# Fitting an antibody to a ribbon-helix-helix antitoxin

A leucine one step from the end of its chain sits at the heart of this site, ringed by the antibody's loops. It belongs to the target, a ribbon-helix-helix domain antitoxin from a Bacteroidales toxin-antitoxin system. Every structure and outcome here is a model's computed view of the interface, and none was measured in a laboratory.

Target: MQDVAAYRAKILQVLTEAKDANGSPRLTDRQARGLVENLSDQELEDGMLFNSPEEVAELLLESGLA

Starting antibody Fv: VH: QVQLKESGPGLVQPSQTLSLTCTVSGFSLTERGVNWVRQATGRGLEWMGGVYSKGSTLYNSALKSRLTITRDTSKSQVFLKMHSLQSEDTATYYCARFNLIGDGSDPNRDAWGQGTTVTVSS VL: DIQMTQSPASLSASLGETVTIECRASEDILDFLAWYQQKPGKSPQLLIYNADTLETGVPSRFSGSGSGTQYSLKINSLQSEDVASYFCQHYDARPVTFGGGTKLELK

Folding the sequences together gives this model.
């Protein structure tokens, strides 16, 4: 069973690698970290059996906007 | 071209339920979510809630107990239902799509409906 | 929730003046900050996102600055079409919140 830290690290990696249409990063490293920190360890534990890191990253890229 | 349009009743009585519809075009509700924002005359903007691209919802905590947002993706519609209306719920109601972090495919980072005015008569 | 405090609530200025509107967040919002213009009777429209980046088509006399918890919108050389209400908004965390708005009028 992967721990929450490893799951969080994979989500962060997806956000850090996200590019805009020009191939430039969509987020600074600090912004990517901040978005991952929007989810608590408990929220991540509850979701990690059902959601891939990529799916969580997509949610965070909506950034609290629906 | 991305467009959103609100529809619903303009006048509602206190304690009744408000039902609004946002009809969207130019994007799929499964690709980007929709938010509801309201504005009382001469007041600031209040985010009410929204439905994400994956179908989950998030609500303003002050409204959560009486607010439900749902959608029908096949009809490109998002719905707002708010119970127990009071006079302070008189406002213009907007639906809006945001893309502020930018996926790079849309030339505009926001799109708003024209708004629909709802008056709660006393 | 992150609270956005905007000042001033209203502002009167003359054509050609430079005006500044302030926005303070209750916690660091990592430059996830937008500014909107709303002309009378119209929907809001985005001016600036990511704290300092102009949306397409926005005149260069508008600029944004700041970091952390303190952000500013500046309008150089005020024009008559700039009469509007202005709102800041954070998008760092759920839920999204707006500042209280600044109504800009001509003297």
């Amino acid at each position: 069973m992967q721990d929450v830290a490893a799951y969080r690290a994979k989500i962060l990696q997806v956000l850090t690698e996200a590019k805009d249409a020009n191939g430039s990063p969509r987020l600074t490293d600090r912004q990517a970290r901040g978005l991952v920190e929007n989810l608590s360890d408990q929220e991540l534990e509850d979701g990690m059996l059902f959601n891939s890191p990529e799916e969580v990253a997509e949610l965070l890229l909506e950034s609290g906007l629906a | 071209q991305v467009q959103l349009k609100e529809s619903g009743p303009g006048l509602v009585q206190p304690s009744q339920t408000l039902s609004l519809t946002c009809t969207v075009s130019g994007f799929s509700l499964t690709e980007r979510g929709v938010n509801w924002v309201r504005q009382a005359t001469g007041r600031g903007l209040e985010w009410m809630g929204g439905v994400y691209s994956k179908g989950s919802t998030l609500y303003n905590s002050a409204l959560k107990s009486r607010l439900t947002i749902t959608r029908d993706t096949s009809k490109s519609q998002v719905f707002l239902k708010m119970h127990s209306l009071q006079s302070e719920d008189t406002a213009t109601y907007y639906c809006a799509r945001f893309n502020l972090i930018g996926d790079g495919s849309d030339p505009n980072r926001d799109a708003w409906g024209q708004g629909t005015t709802v008056t709660v008569s006393s | 929730d992150i609270q956005m405090t905007q000042s001033p609530a209203s502002l009167s200025a003359s054509l050609g003046e430079t005006v500044t509107i302030e926005c303070r967040a209750s916690e660091d919002i990592l430059d996830f900050l937008a500014w909107y213009q709303q002309k009378p009777g119209k929907s809001p429209q985005l001016l600036i996102y990511n704290a300092d980046t102009l949306e397409t088509g926005v005149p260069s006399r508008f600029s944004g600055s700041g970091s952390g918890t303190q952000y500013s919108l500046k309008i150089n050389s005020l024009q008559s079409e700039d009469v509007a209400s202005y709102f800041c908004q954070h998008y760092d965390a759920r839920p999204v919140t707006f500042g209280g708005g600044t109504k800009l009028e001509l003297k």

H: and L: mark the antibody's heavy and light chains, each numbered sequentially; unprefixed residues are the target's. Each round mutates the incumbent, the best design so far, and is compared with it.

## Round 1: L:F32I

What happens when isoleucine replaces phenylalanine in CDR-L1?

Prediction: Computed binding goes down sharply. L:F32 rests against L27, Q31 and L35, whereas the mutant cannot be placed confidently on the target. A shorter, branched side chain probably cannot cover this largely hydrophobic patch as the ring does.

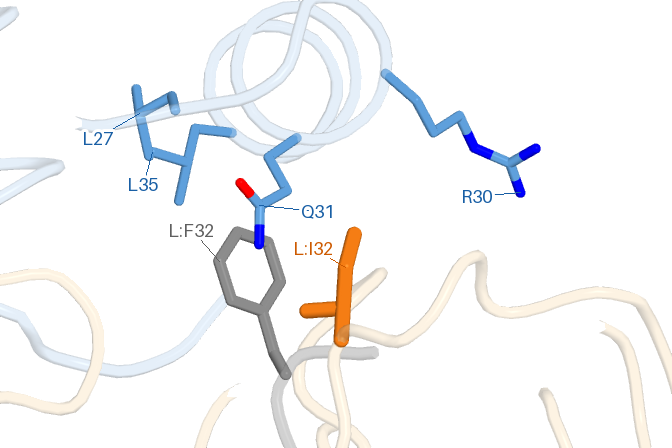
L:F32I beside L27, R30, Q31 and L35, with the old side chain gray, the new one orange and target residues blue. Here and below, any dashes link polar atoms that lie close in one sampled model; the text follows the consensus of the predictions, so the two can differ.

## Round 2: L:A93D

How does aspartate fare in this CDR-L3 position?

Prediction: It comes out ahead and joins the incumbent. Alanine only grazes N38, while aspartate lies against it, and elsewhere H:D103 gains contact with D20. A longer, polar side chain plausibly suits the asparagine's amide.

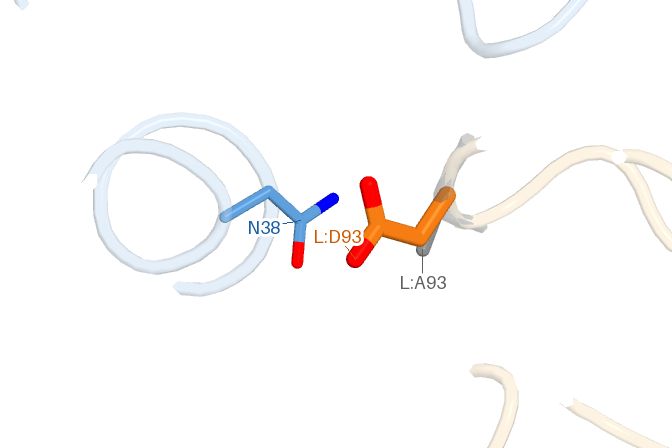
L:A93D beside N38.

## Round 3: H:Y52W

What does a larger ring do in CDR-H2?

Prediction: It is expected to hurt. Tyrosine contacts L59, E62, L65 and A66. Tryptophan gives up L59, which H:K54 picks up, and adds a hydrogen bond to the L65 backbone. The L:R94 salt bridge with E43 also disappears, suggesting that the bulk shifts the wider fit.

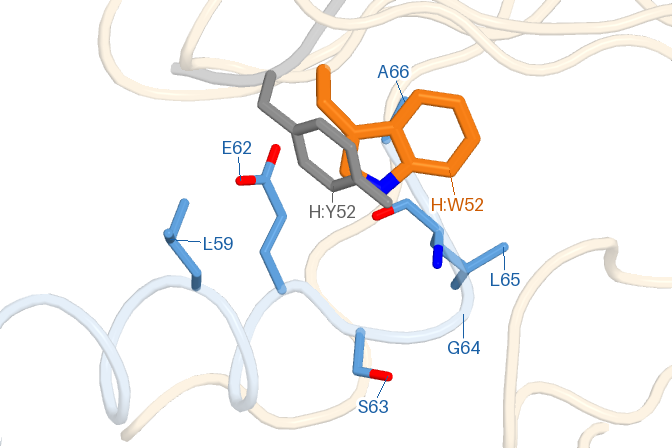
H:Y52W among L59, E62, L65 and A66.

## Round 4: H:G33V + L:L30I + L:F32Y

What follows from changing CDR-H1 and CDR-L1 together?

Prediction: The variant falls far behind, with no reliable placement. In the incumbent, H:G33 skims E62 and A66, L:L30 lies against R30 and Q31, and L:F32 covers its leucine patch. Added branching or a buried hydroxyl could interfere, but no single mutation can be blamed.

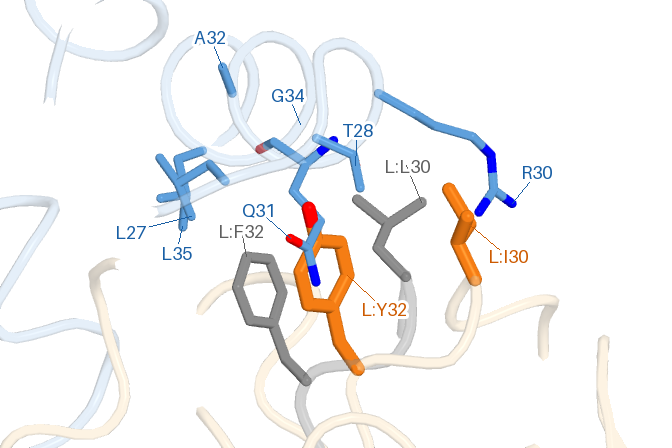
L:F32Y + L:L30I near L27, R30, Q31 and L35, laid onto the earlier design's pose.

## Round 5: H:G102A

What difference does a methyl group make in CDR-H3?

Prediction: Computed binding goes down. Glycine hardly meets R26, whereas alanine hydrogen-bonds to it through the backbone. However, H:D103 loses its contact with D20 and its backbone bond to A21, and H:N35 loses its hydrogen bond to the A66 backbone. The loop may settle differently, at a cost the new bond does not repay.

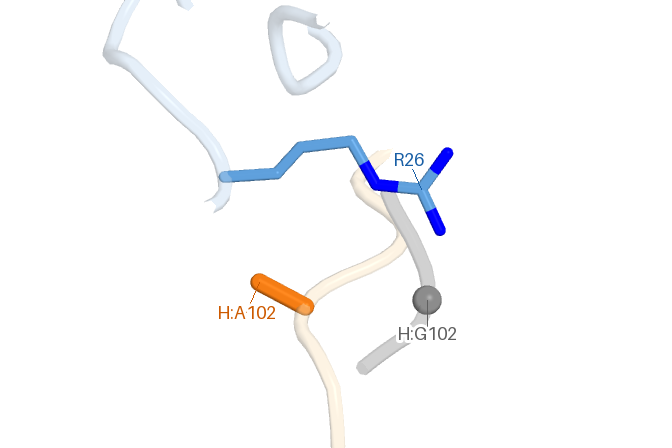
H:G102A beside R26.

## Round 6: H:Y52K + H:G102Y + L:D28N

How do these mutations in three separate loops combine?

Prediction: They are expected to hurt badly, and the model finds no convincing complex. Lysine replaces the ring beside L59 and L65, tyrosine adds bulk near R26, and asparagine removes the charge that pairs L:D28 with R30. Their separate costs are unknown.

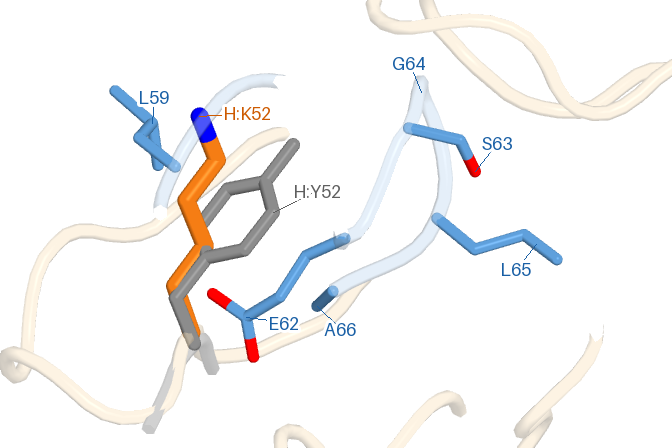
H:Y52K near L59, E62, L65 and A66, laid onto the earlier design's pose.

## Round 7: H:D103N

What if this CDR-H3 acid becomes an amide?

Prediction: Computed binding drops steeply. Aspartate contacts D20 and R26 and bonds backbone to backbone with A21; asparagine merely brushes R26. The H:I101 bond to R26 and the H:N35 bond to A66 go too, despite new backbone bonds from H:G33 to E62 and H:G102 to R26. Negative charge near the arginine may help position the loop.

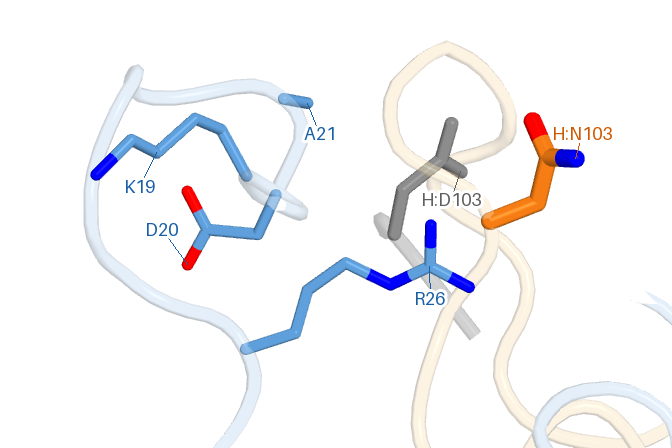
H:D103N beside K19, D20, A21 and R26.

## Round 8: H:V51T + H:Y52W + L:F32M

How does tryptophan fare alongside threonine and methionine?

Prediction: This combination comes out far behind. H:T51 loses valine's faint touch on A66, and H:W52 retains only L59. L:M32 reaches Q31 and L35 but misses L27. Coverage thins on both chains, which probably explains the decline.

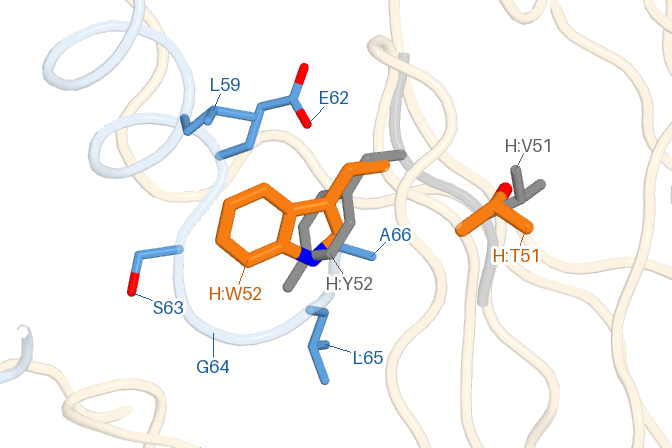
H:V51T + H:Y52W near L59, E62, L65 and A66.

## Round 9: H:F98L + H:D103T + L:N50D

What comes of two CDR-H3 mutations and an acid in CDR-L2?

Prediction: Computed binding goes down by a wide margin. H:L98 loses the phenylalanine's hold on L65. H:T103 touches R26 and L61 but leaves D20 and A21, while L:D50 trades a hydrogen bond to Q31 for a salt bridge with R26. The H:N35 bond to A66 also breaks. The new charge pair apparently cannot offset these losses.

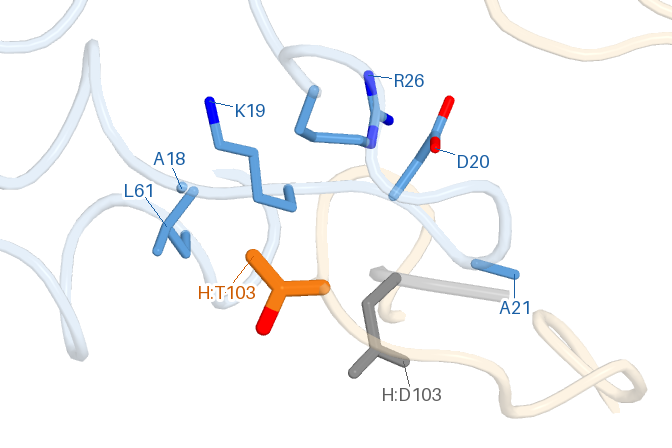
H:D103T near D20, A21, R26 and L61.

## Round 10: H:G33Y + H:G50V + L:N50H

What happens when two glycines gain side chains and an asparagine becomes histidine?

Prediction: The variant lands far behind. H:Y33 hydrogen-bonds to the backbones of E62 and A66, but H:V50 makes no lasting contact and L:H50 abandons Q31. H:N35 loses its bond to A66, H:S53 its backbone bond to E62, and H:L100 its contact with L65. The added bulk may crowd the target's tail.

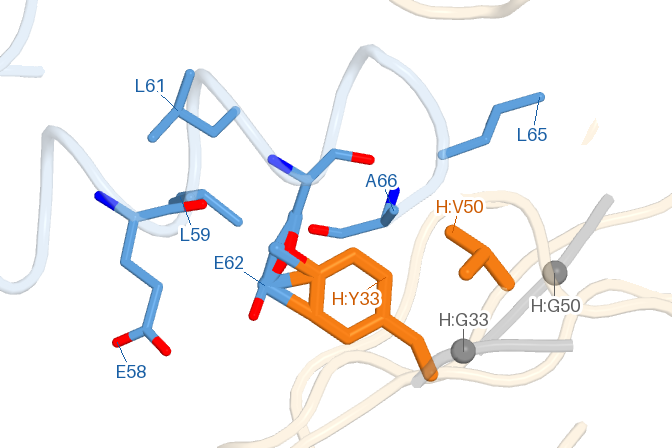
H:G33Y + H:G50V near E62, L65 and A66.

## Round 11: H:Y52L + H:I101F + L:D93F

How does a more hydrophobic set of side chains perform?

Prediction: It is expected to hurt greatly. H:F101 adds L35 and G64 to isoleucine's contacts, and L:F93 moves from N38 to L39 and L60. Yet H:L52 disengages, H:L100 leaves L65, and the L:R94 bridge to E43 breaks. The new rings may gain their contacts by displacing others.

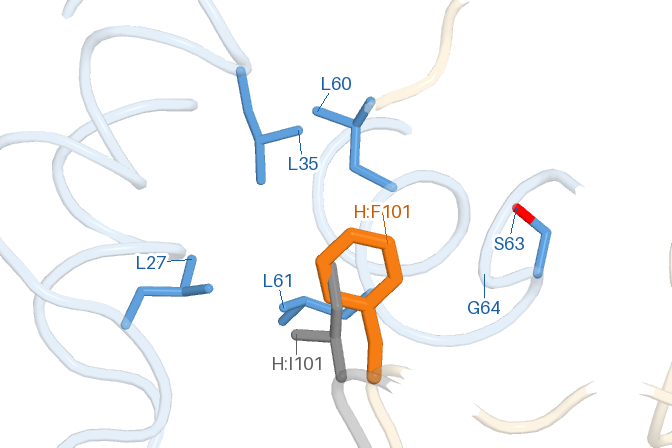
H:I101F among L27, L35, L61 and G64.

## Round 12: L:L30W

What does tryptophan do in place of this CDR-L1 leucine?

Prediction: Computed binding falls heavily, and the complex becomes uncertain. Leucine fits against R30 and Q31, with its backbone hydrogen-bonded to Q31. The large, rigid indole is probably a poor match for that helix surface.

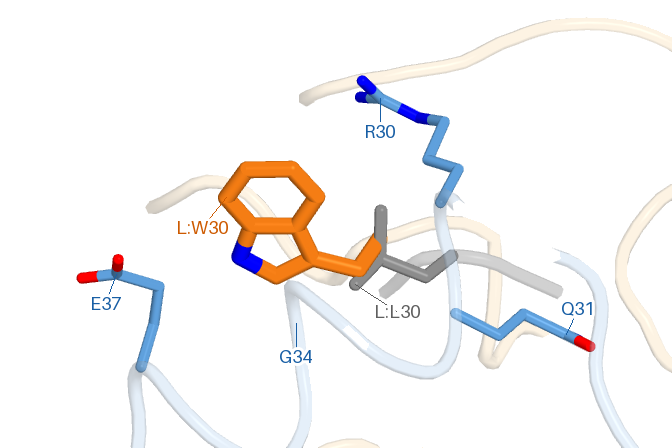
L:L30W near R30, Q31, G34 and E37.

## Round 13: L:F32L

How does leucine compare with phenylalanine here?

Prediction: It comes out far behind. Leucine keeps Q31 but loses L27 and L35, and the distant H:N35 bond to A66 goes as well. Together with the isoleucine result, this suggests that hydrophobicity is insufficient without the ring's reach and shape.

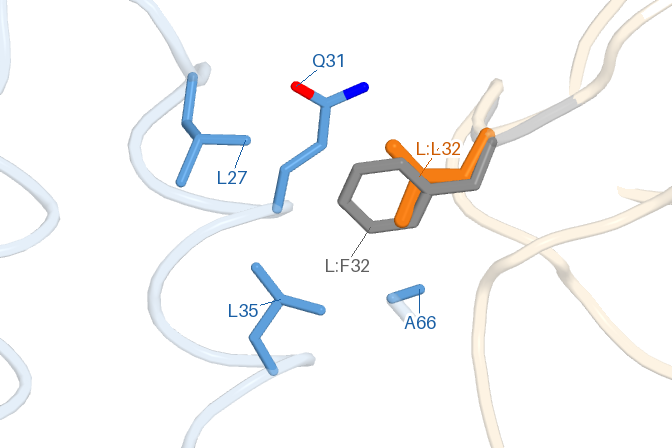
L:F32L near L27, Q31, L35 and A66.

## Round 14: H:Y52Q + L:D92F

What if CDR-H2 gives up a ring and CDR-L3 gains one?

Prediction: Computed binding goes up, and both mutations enter the incumbent. H:Q52 keeps only A66 among tyrosine's partners, while H:K54 takes up L59. L:F92 preserves the backbone bond to N38 and adds packing against G34 and N38. Glycine leaves room on a helix for a flat ring, a plausible benefit, although neither mutation is tested alone.

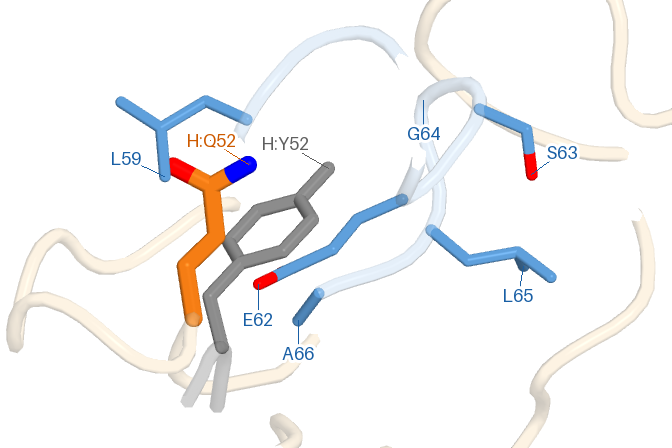
H:Y52Q near L59, E62, L65 and A66.

## Round 15: H:K54R + H:G102P + H:G104P

What do an arginine in CDR-H2 and two prolines in CDR-H3 bring?

Prediction: The trio comes out ahead and is kept. H:R54 retains L59 and adds a salt bridge with E55. H:P102 forms a backbone bond to R26, and H:P104 rests on D20, A21 and R26, where glycine only skimmed A21. H:D103 releases D20 and A21. Proline may stiffen the loop usefully, but alanine made the same R26 bond and fell behind, so that bond alone is an unlikely explanation.

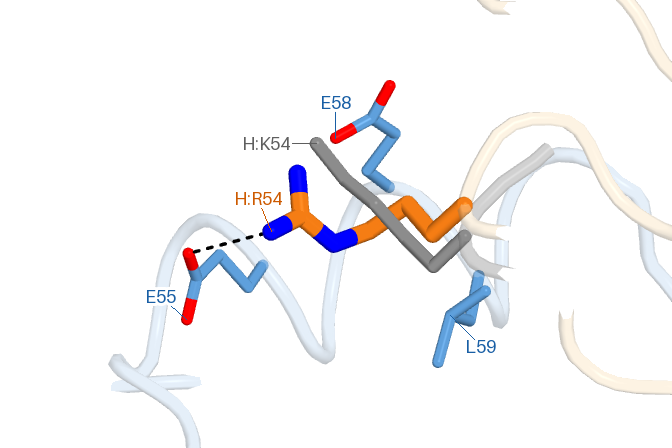
H:K54R beside E55, E58 and L59.

## The resulting design

The best design carries H:Y52Q + H:K54R + H:G102P + H:G104P + L:D92F + L:A93D. It comes out far ahead of the start in the prediction, with a confidently modelled interface.

Final sequence: VH: QVQLKESGPGLVQPSQTLSLTCTVSGFSLTERGVNWVRQATGRGLEWMGGVQSRGSTLYNSALKSRLTITRDTSKSQVFLKMHSLQSEDTATYYCARFNLIPDPSDPNRDAWGQGTTVTVSS VL: DIQMTQSPASLSASLGETVTIECRASEDILDFLAWYQQKPGKSPQLLIYNADTLETGVPSRFSGSGSGTQYSLKINSLQSEDVASYFCQHYFDRPVTFGGGTKLELK

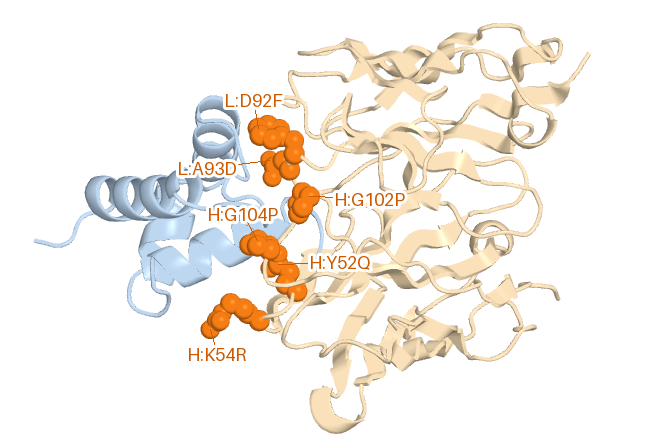
The whole final complex, with the target pale blue, the binder pale orange and side chains that differ from the start as orange spheres.

## What this target wants

The predictions favor hydrophobic cover for L65, supplied by H:F98, H:L100, L:Y91 and L:V96, with H:N35 hydrogen-bonding to the A66 backbone. Every variant seen to lose that bond falls behind. Along the helix bearing Q31, they favor phenylalanine at L:32 and leucine at L:30, with aspartate at L:93 beside N38. Near R26, they prefer aspartate at H:103.

Complementary charges line the edges: L:D28 with R30, L:R94 with E43 and H:R54 with E55. Arginine at H:54, glutamine at H:52, phenylalanine at L:92 and the prolines at H:102 and H:104 are supported only in combination.

The predictions disfavor aliphatic replacements for L:F32, tryptophan at L:30 or H:52, alanine at H:102 and neutralizing H:D103. More tentatively, they discourage enlarging H:G33. New contacts are a poor guide when they come at the expense of the hold on L65 and A66.